Sequence edits in a minibinder modelled against a Pyrobaculum PaREP1 domain containing protein

A tyrosine on one helix of the PaREP1 domain containing protein from Pyrobaculum is approached by all three helices of the 68-residue minibinder examined here. All structures are computed, and the effect of each edit is inferred from the modelled interface rather than measured.

Target sequence: MDIVGILRRGDPREIREALAEVHRQKSFSLADSEYFREELKNAARYHAYHIALMSVILPEVEVDEDSVTGLDYRLAKAFKEAAQRCQGLSIAVEDEFFKMVVEELDALLRSLCAQPSVNSV

Starting binder sequence: MSDEEKIAELIKELEKLYGSGGGPEEIIKILEEILEYAERMKSPEIREKFIIAIKPYIKFQKEFAKKR

Co-folded model of the target and the binder:
Amino acid sequence: MDIVGILRRGDPREIREALAEVHRQKSFSLADSEYFREELKNAARYHAYHIALMSVILPEVEVDEDSVTGLDYRLAKAFKEAAQRCQGLSIAVEDEFFKMVVEELDALLRSLCAQPSVNSV
Amino acid sequence: MSDEEKIAELIKELEKLYGSGGGPEEIIKILEEILEYAERMKSPEIREKFIIAIKPYIKFQKEFAKKR
């Protein structure tokens, strides 16, 4: 497994699979290092922004559900419902990378719900 | 082709780049094209939701490109 290459590519699906393998082996991994923490946070934010965009797009346009993973689709629907009610996400995930994604989605929800439509970001 | 159909095609292209780990400039171009079509949507509420979701994504990708 090329963990350095995976983290540098920043693809959340590859990172999710790599982290799952690390946890399956019950090893202290490079993924826990401070060096990889920044790449993991960036990948989680990337995926969270993508899911937030999908949550807005899926109800309004016809996109093949097979174009997204089942978990991503569930997260997009959960994010839409949470945003409509300004509540935290009510979905449980076991995958460590997707827990980081949920944290980023909750931060985005707080920004969207706590502030008027300020587009300084 | 309708604006909605064009957005759907752009989403498919975005999904392909999403797995590459590279090309933030290409991702930004696609996101800006989606934004352009979204700004033409008739419903102000839907238009605002799309803009609010897209603009931070574009900003993130621009920052990501600077780090490379």

That tyrosine, target Y46, shares its helix with Y49, H50, L53, M54 and I57. Binder I11, Y18, F50, Y57 and F60 initially lie against this face. Edits always refer to the binder, and each design is built on and compared with the incumbent, the best design so far.

Design 1, with E15->D, P56->K and K59->E, is worth a look because it impairs predicted binding. D15 retains a hydrogen bond to target H50, and K56 adds one to target S111. However, the pose shifts, and the binder's first helix loses packing on target V61 and V63, which may outweigh the new bond.

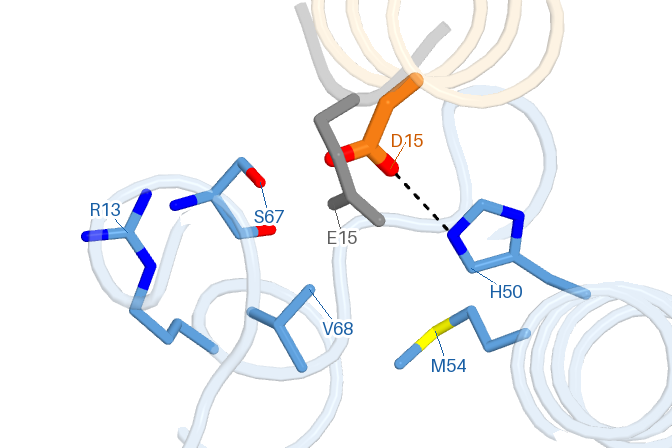
E15->D near target H50 and V68, with the old side chain gray, the new one orange and target residues blue. Here and below, any dashes link polar atoms that lie close in one sampled model; the discussion ignores those that don't recur across predictions.

Note that I11->W, L14->Q, I27->Y and F50->L, in design 2, are expected to weaken the complex greatly. No reliable pose emerges. The replaced side chains all packed on the target, I11 against M54, I57 and V63, so several nonpolar contacts are disturbed together.

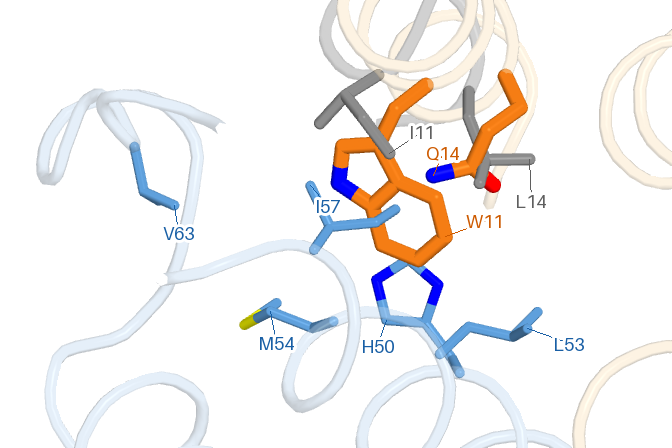
I11->W and L14->Q near target H50, M54 and I57.

Once I11->Q, F50->Y, P56->I and R68->W are made in design 3, the predicted grip is far looser, and the binder cannot be placed with confidence. I11 and F50 both lay against target I57, and adding polar groups beside this hydrocarbon side chain may be costly.

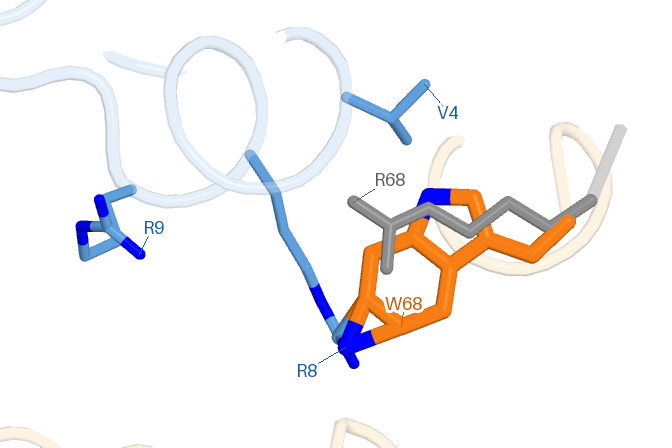
R68->W near target V4, R8 and R9.

Design 4, with I11->F, P56->A and F60->M, merits a look because it severely impairs modelled binding, leaving the pose uncertain. Binder F60 rested on target R45, Y46 and Y49, and flexible methionine may be a poor substitute for a flat ring among tyrosines, although the other edits could contribute.

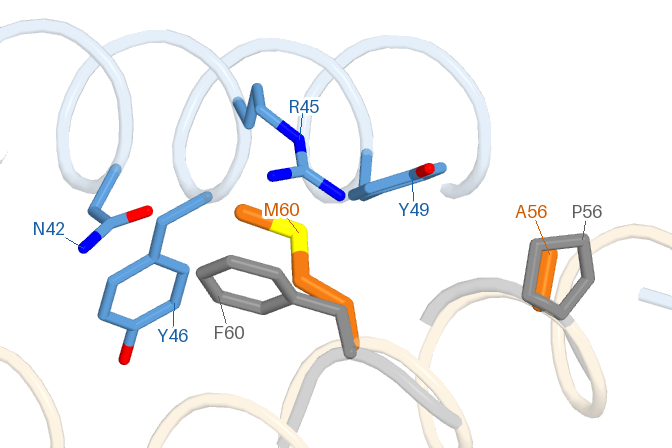
F60->M and P56->A laid onto the earlier pose, near target R45, Y46 and Y49.

In design 5, F50->L, Y57->R, Q61->L and E63->N are expected to weaken the complex sharply. No dependable placement is found. Binder Y57 packed on target Y46, Y49, H50 and L53, and arginine would bring a charge into these largely nonpolar surroundings.

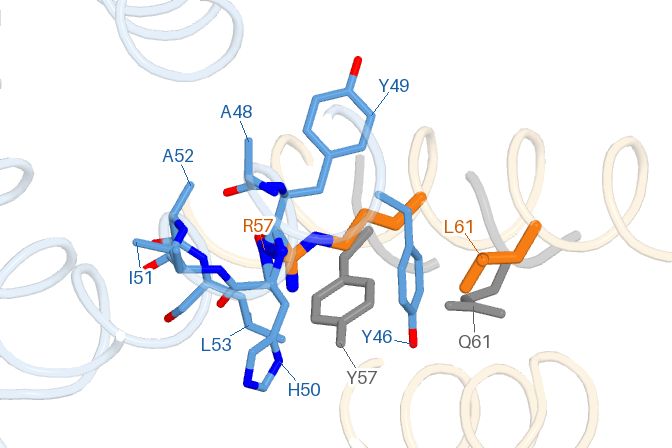
Y57->R and Q61->L near target Y46, Y49, H50 and L53.

Once design 6 receives I11->T, E15->A, F60->A and E63->W, its modelled hold is far looser and its pose unresolved. Threonine and alanine offer less packing surface than binder I11 and F60 did, and A15 cannot supply the side-chain hydrogen bond to target H50.

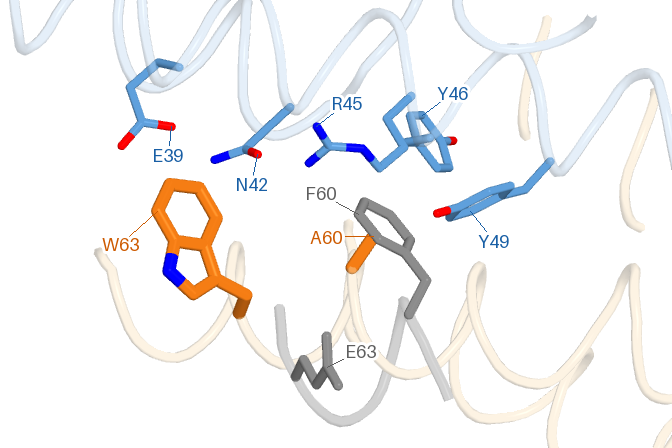
F60->A and E63->W near target N42, R45 and Y49.

Design 7, with L17->E, Y18->N and G19->R, deserves attention because it greatly impairs predicted binding and yields no trustworthy pose. Of the replaced residues, only Y18 had substantial contact, covering target Y46, H47 and H50 and hydrogen bonding to H47. Losing it is the likeliest cause.

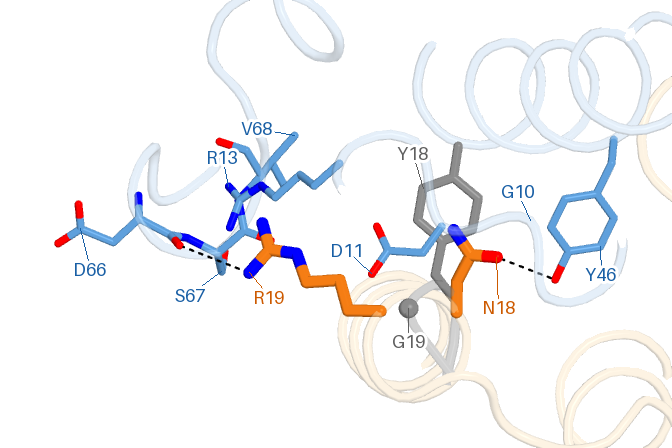
Y18->N and G19->R near target G10, R13 and Y46.

Note that A8->Y, L17->S, A53->S and F60->I, in design 8, should weaken the modelled complex severely. The binder has no settled position. Serine puts a hydroxyl where A53 met target L53, and isoleucine, though hydrophobic, lacks the ring that F60 laid against the target's tyrosines.

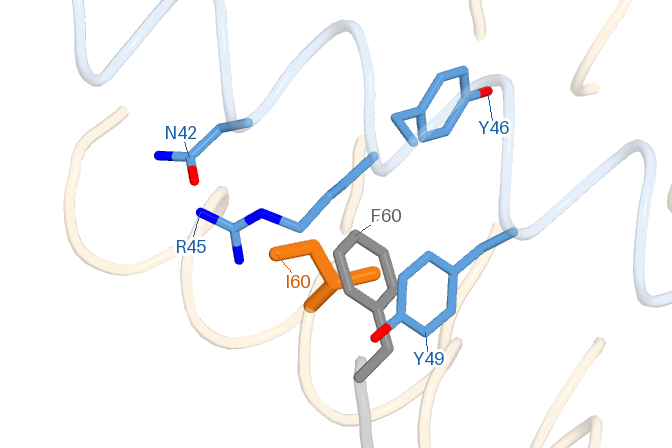
F60->I near target N42, R45, Y46 and Y49.

With I7->Y, Y18->D, S20->V and Y57->H made, design 9 is predicted to grip far more loosely, again without a credible pose. Binder Y18 and Y57 both packed on target Y46 and H50, and their smaller, more polar replacements probably cover these rings poorly.

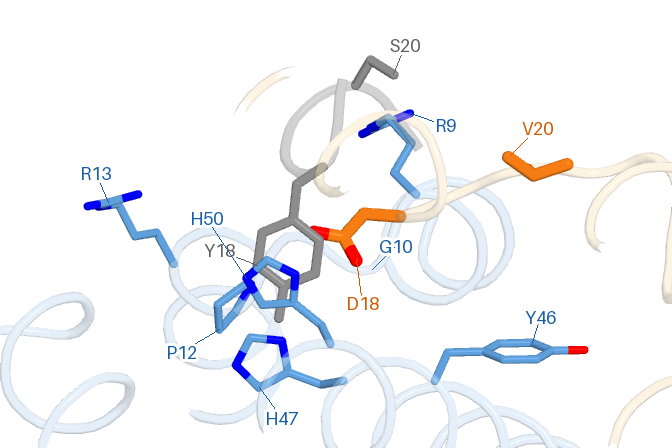
Y18->D and S20->V near target R9, Y46, H47 and H50.

Design 10, with G22->A, A53->I, Y57->F and F64->I, is worth a look because it improves predicted binding. I53 extends the packing on target L53 to A52, and I64 reaches target N42, whereas F64 had no steady partner. F57 gives up the hydrogen bond to target H50 but stays against Y46, Y49 and L53, suggesting that the ring matters more than the hydroxyl. No edit can be credited alone, and all four pass into the new incumbent.

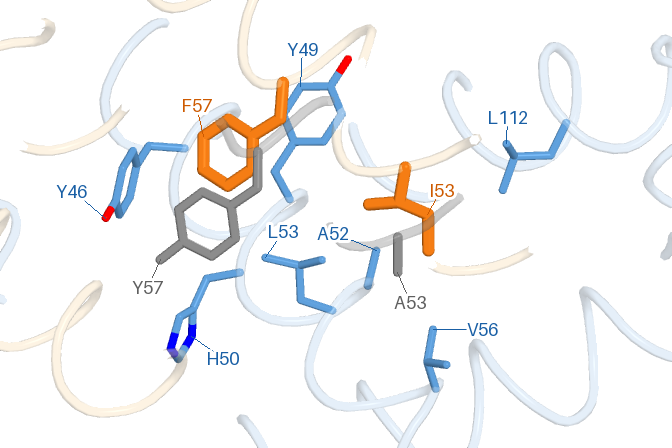
Y57->F and A53->I near target Y49, H50, A52 and L53.

In design 11, E15->G, K49->M and F50->M are expected to leave the complex about as stable as before. M49 adds target L112, while M50 keeps target L53 and V56 but loses I57. G15 nearly abandons target H50, yet removes a negative charge near target D72. These effects may cancel, and the incumbent stays.

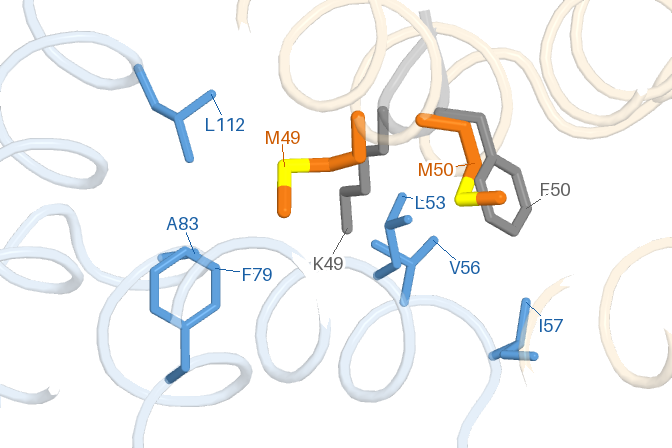
F50->M and K49->M near target L53, V56, I57 and L112.

Once E15->D, G23->S and E45->D are made, design 12 is predicted to grip about as tightly as the incumbent, which is retained. The shorter D15 still packs on target H50 and no longer crowds target D72. Binder positions 23 and 45 have no steady contact before or after.

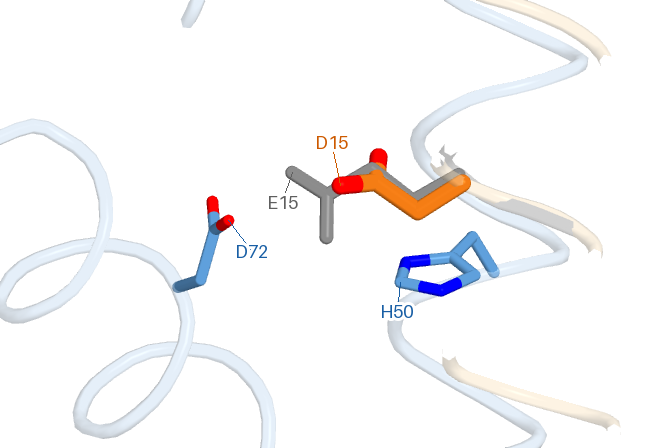
E15->D near target H50 and D72.

Design 13, with A8->M, G19->Q and Q61->Y, merits a look because it scarcely moves predicted binding. M8 gains packing on target I57 and P59, and Y61 on target Y46. The first helix, however, loses backbone hydrogen bonds to target R9, Y46 and H50, possibly offsetting the gains. The edits are dropped.

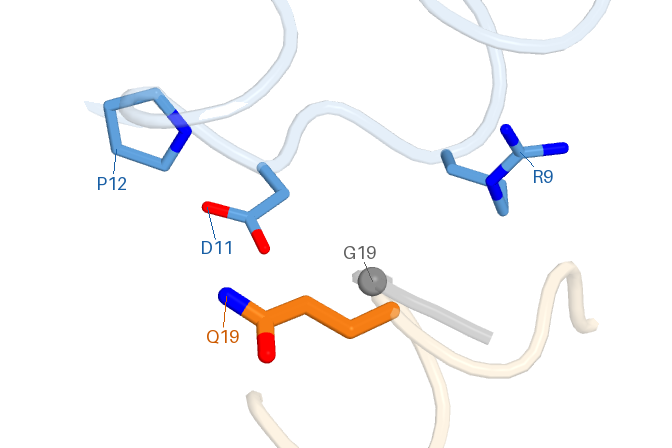
G19->Q near target R9, D11 and P12.

Note that A8->Y, E39->K and P56->Q, in design 14, are expected to strengthen the complex. Y8 covers target M54 and I57, where alanine only grazed I57. Q56 keeps target Y49 and hydrogen bonds to target S111, while binder I53 now reaches target L108 and L112. K39 has no steady contact. Design 8 also carried Y8, and design 1 also bonded to S111, so neither feature guarantees a gain. This design becomes the incumbent.

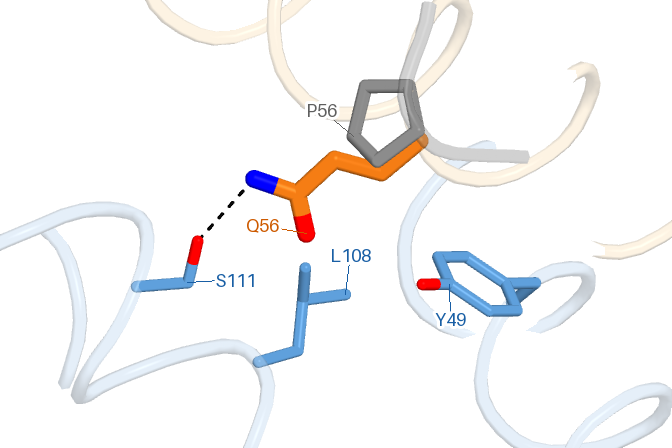
P56->Q near target Y49, L108 and S111.

Once L14->P, E15->D and Y18->F are made in design 15, the modelled grip loosens. F18 leaves target R9 and G10 while packing on Y46 and H50, and D15 pairs with target R13 but approaches the like-charged D11. Proline may also distort the first helix, where binder Y8 loses target M54.

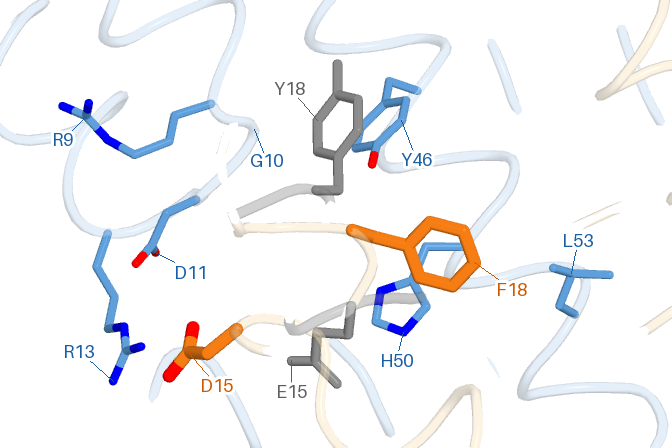
Y18->F and E15->D near target D11, R13, Y46 and H50.

Design 16, with Y8->V, F60->Q and Q61->Y, deserves attention because it greatly impairs predicted binding. V8 keeps target I57 but loses M54. Q60 hydrogen bonds to target R45 but gives up N42 and Y46, and binder E63 loses its salt bridge to R45. The new bond seems a poor exchange for aromatic packing.

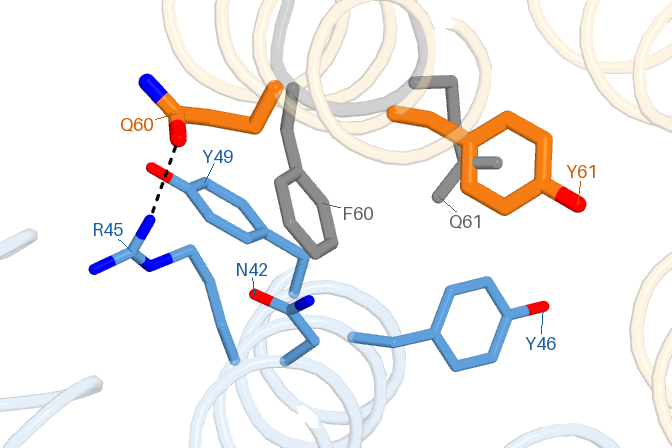
F60->Q and Q61->Y near target N42, R45, Y46 and Y49.

In design 17, I53->W, F60->Y and K67->Y are expected to weaken the complex drastically, and no reliable pose remains. Tryptophan may be too large for the space I53 filled among target A52, L53, L108 and L112. Y60 adds a hydroxyl at a packed site, and Y67 cannot form the salt bridge to target E38.

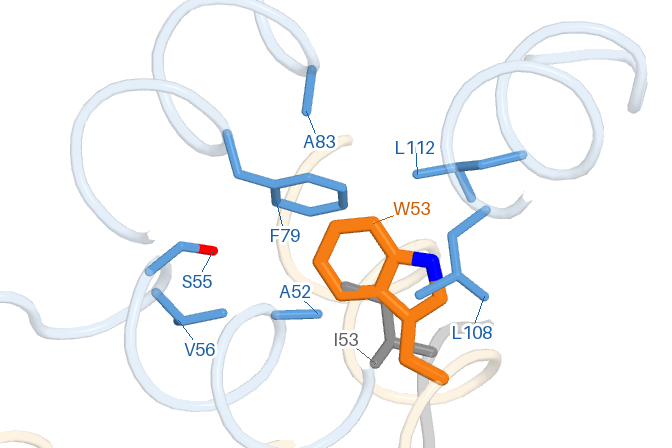
I53->W near target A52, L108 and L112.

With I11->W, Y18->M and R68->D made, design 18 is predicted to grip more loosely. W11 adds target H50 to its contacts, but binder Y8 loses target M54, perhaps displaced by the larger ring. M18 lets go of target R9 and G10. Removing the positive charge beside target R8 apparently does not compensate.

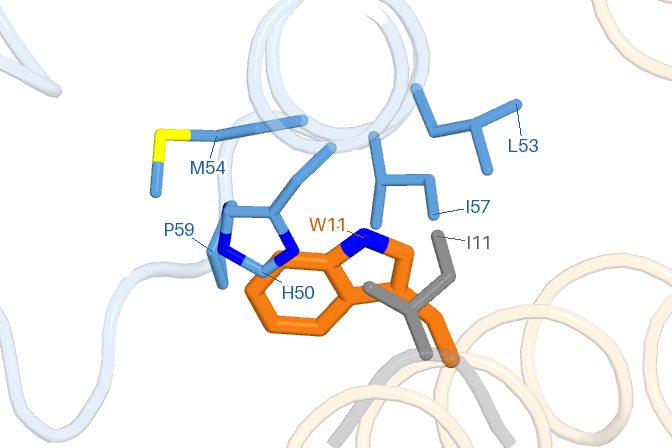
I11->W near target H50, L53, M54 and I57.

Design 19, with I11->L, E15->D and F50->I, is worth a look because it improves predicted binding. L11 preserves packing on target L53, M54 and I57 and gains a backbone hydrogen bond to H50. D15 hydrogen bonds to target Y46, I50 keeps target L53 and V56, and binder Y18 and A22 form backbone hydrogen bonds with target R8. Since design 12 changed little with E15->D, the gain probably depends on the accompanying edits. All three are kept.

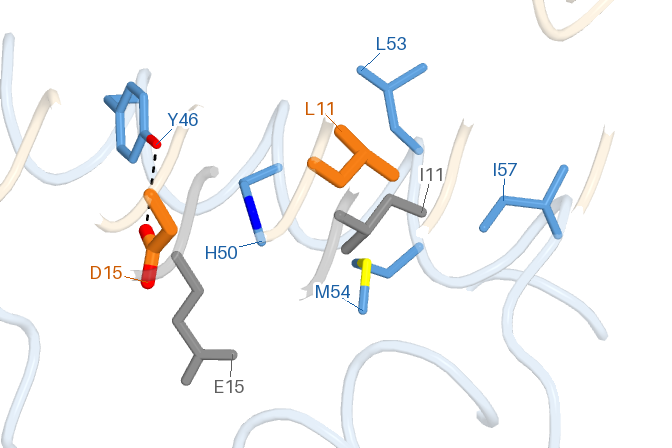
I11->L and E15->D near target Y46, H50, L53 and I57.

Design 19 is the best overall, combining the edits of designs 10, 14 and 19. Its interface is modelled confidently, and its predicted binding is far better than that of the starting binder.

Final binder sequence: MSDEEKIYELLKELDKLYGSGAGPEEIIKILEEILEYAKRMKSPEIREKIIIIIKQFIKFQKEIAKKR

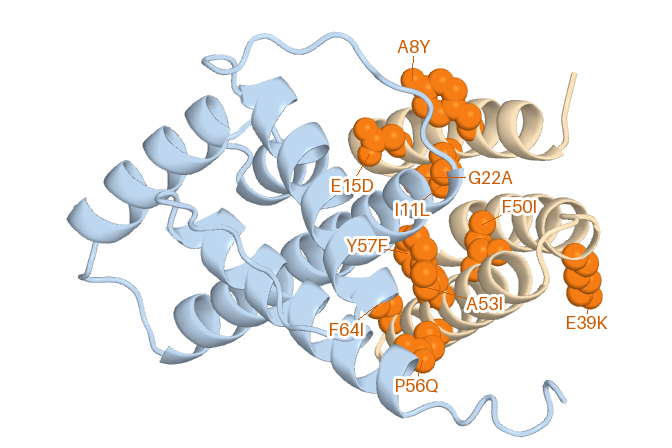
The final complex, with the target pale blue, the binder pale orange and side chains changed from the start as orange spheres.

The predictions favor a binder that covers the target helix from N42 to I57 with well-fitted, mostly nonpolar side chains, although grouped edits make each preference tentative. Phenylalanines at binder positions 57 and 60 suit target Y46 and Y49, and tyrosine at 18 spans target R8 and Y46. Every design replacing F60 or Y18 fares worse. Medium aliphatic side chains, leucine at 11 and isoleucine at 50 and 53, suit the surface around target L53, while tyrosine at 8 covers target M54 and I57.

Polar contacts flank this core in the favored model, with binder D15 bonding to target Y46, Q56 to target S111 and K67 to target E38. The predictions argue against aromatic or polar side chains at binder position 11, serine or tryptophan at 53, arginine or histidine at 57, and trading core packing for an extra hydrogen bond.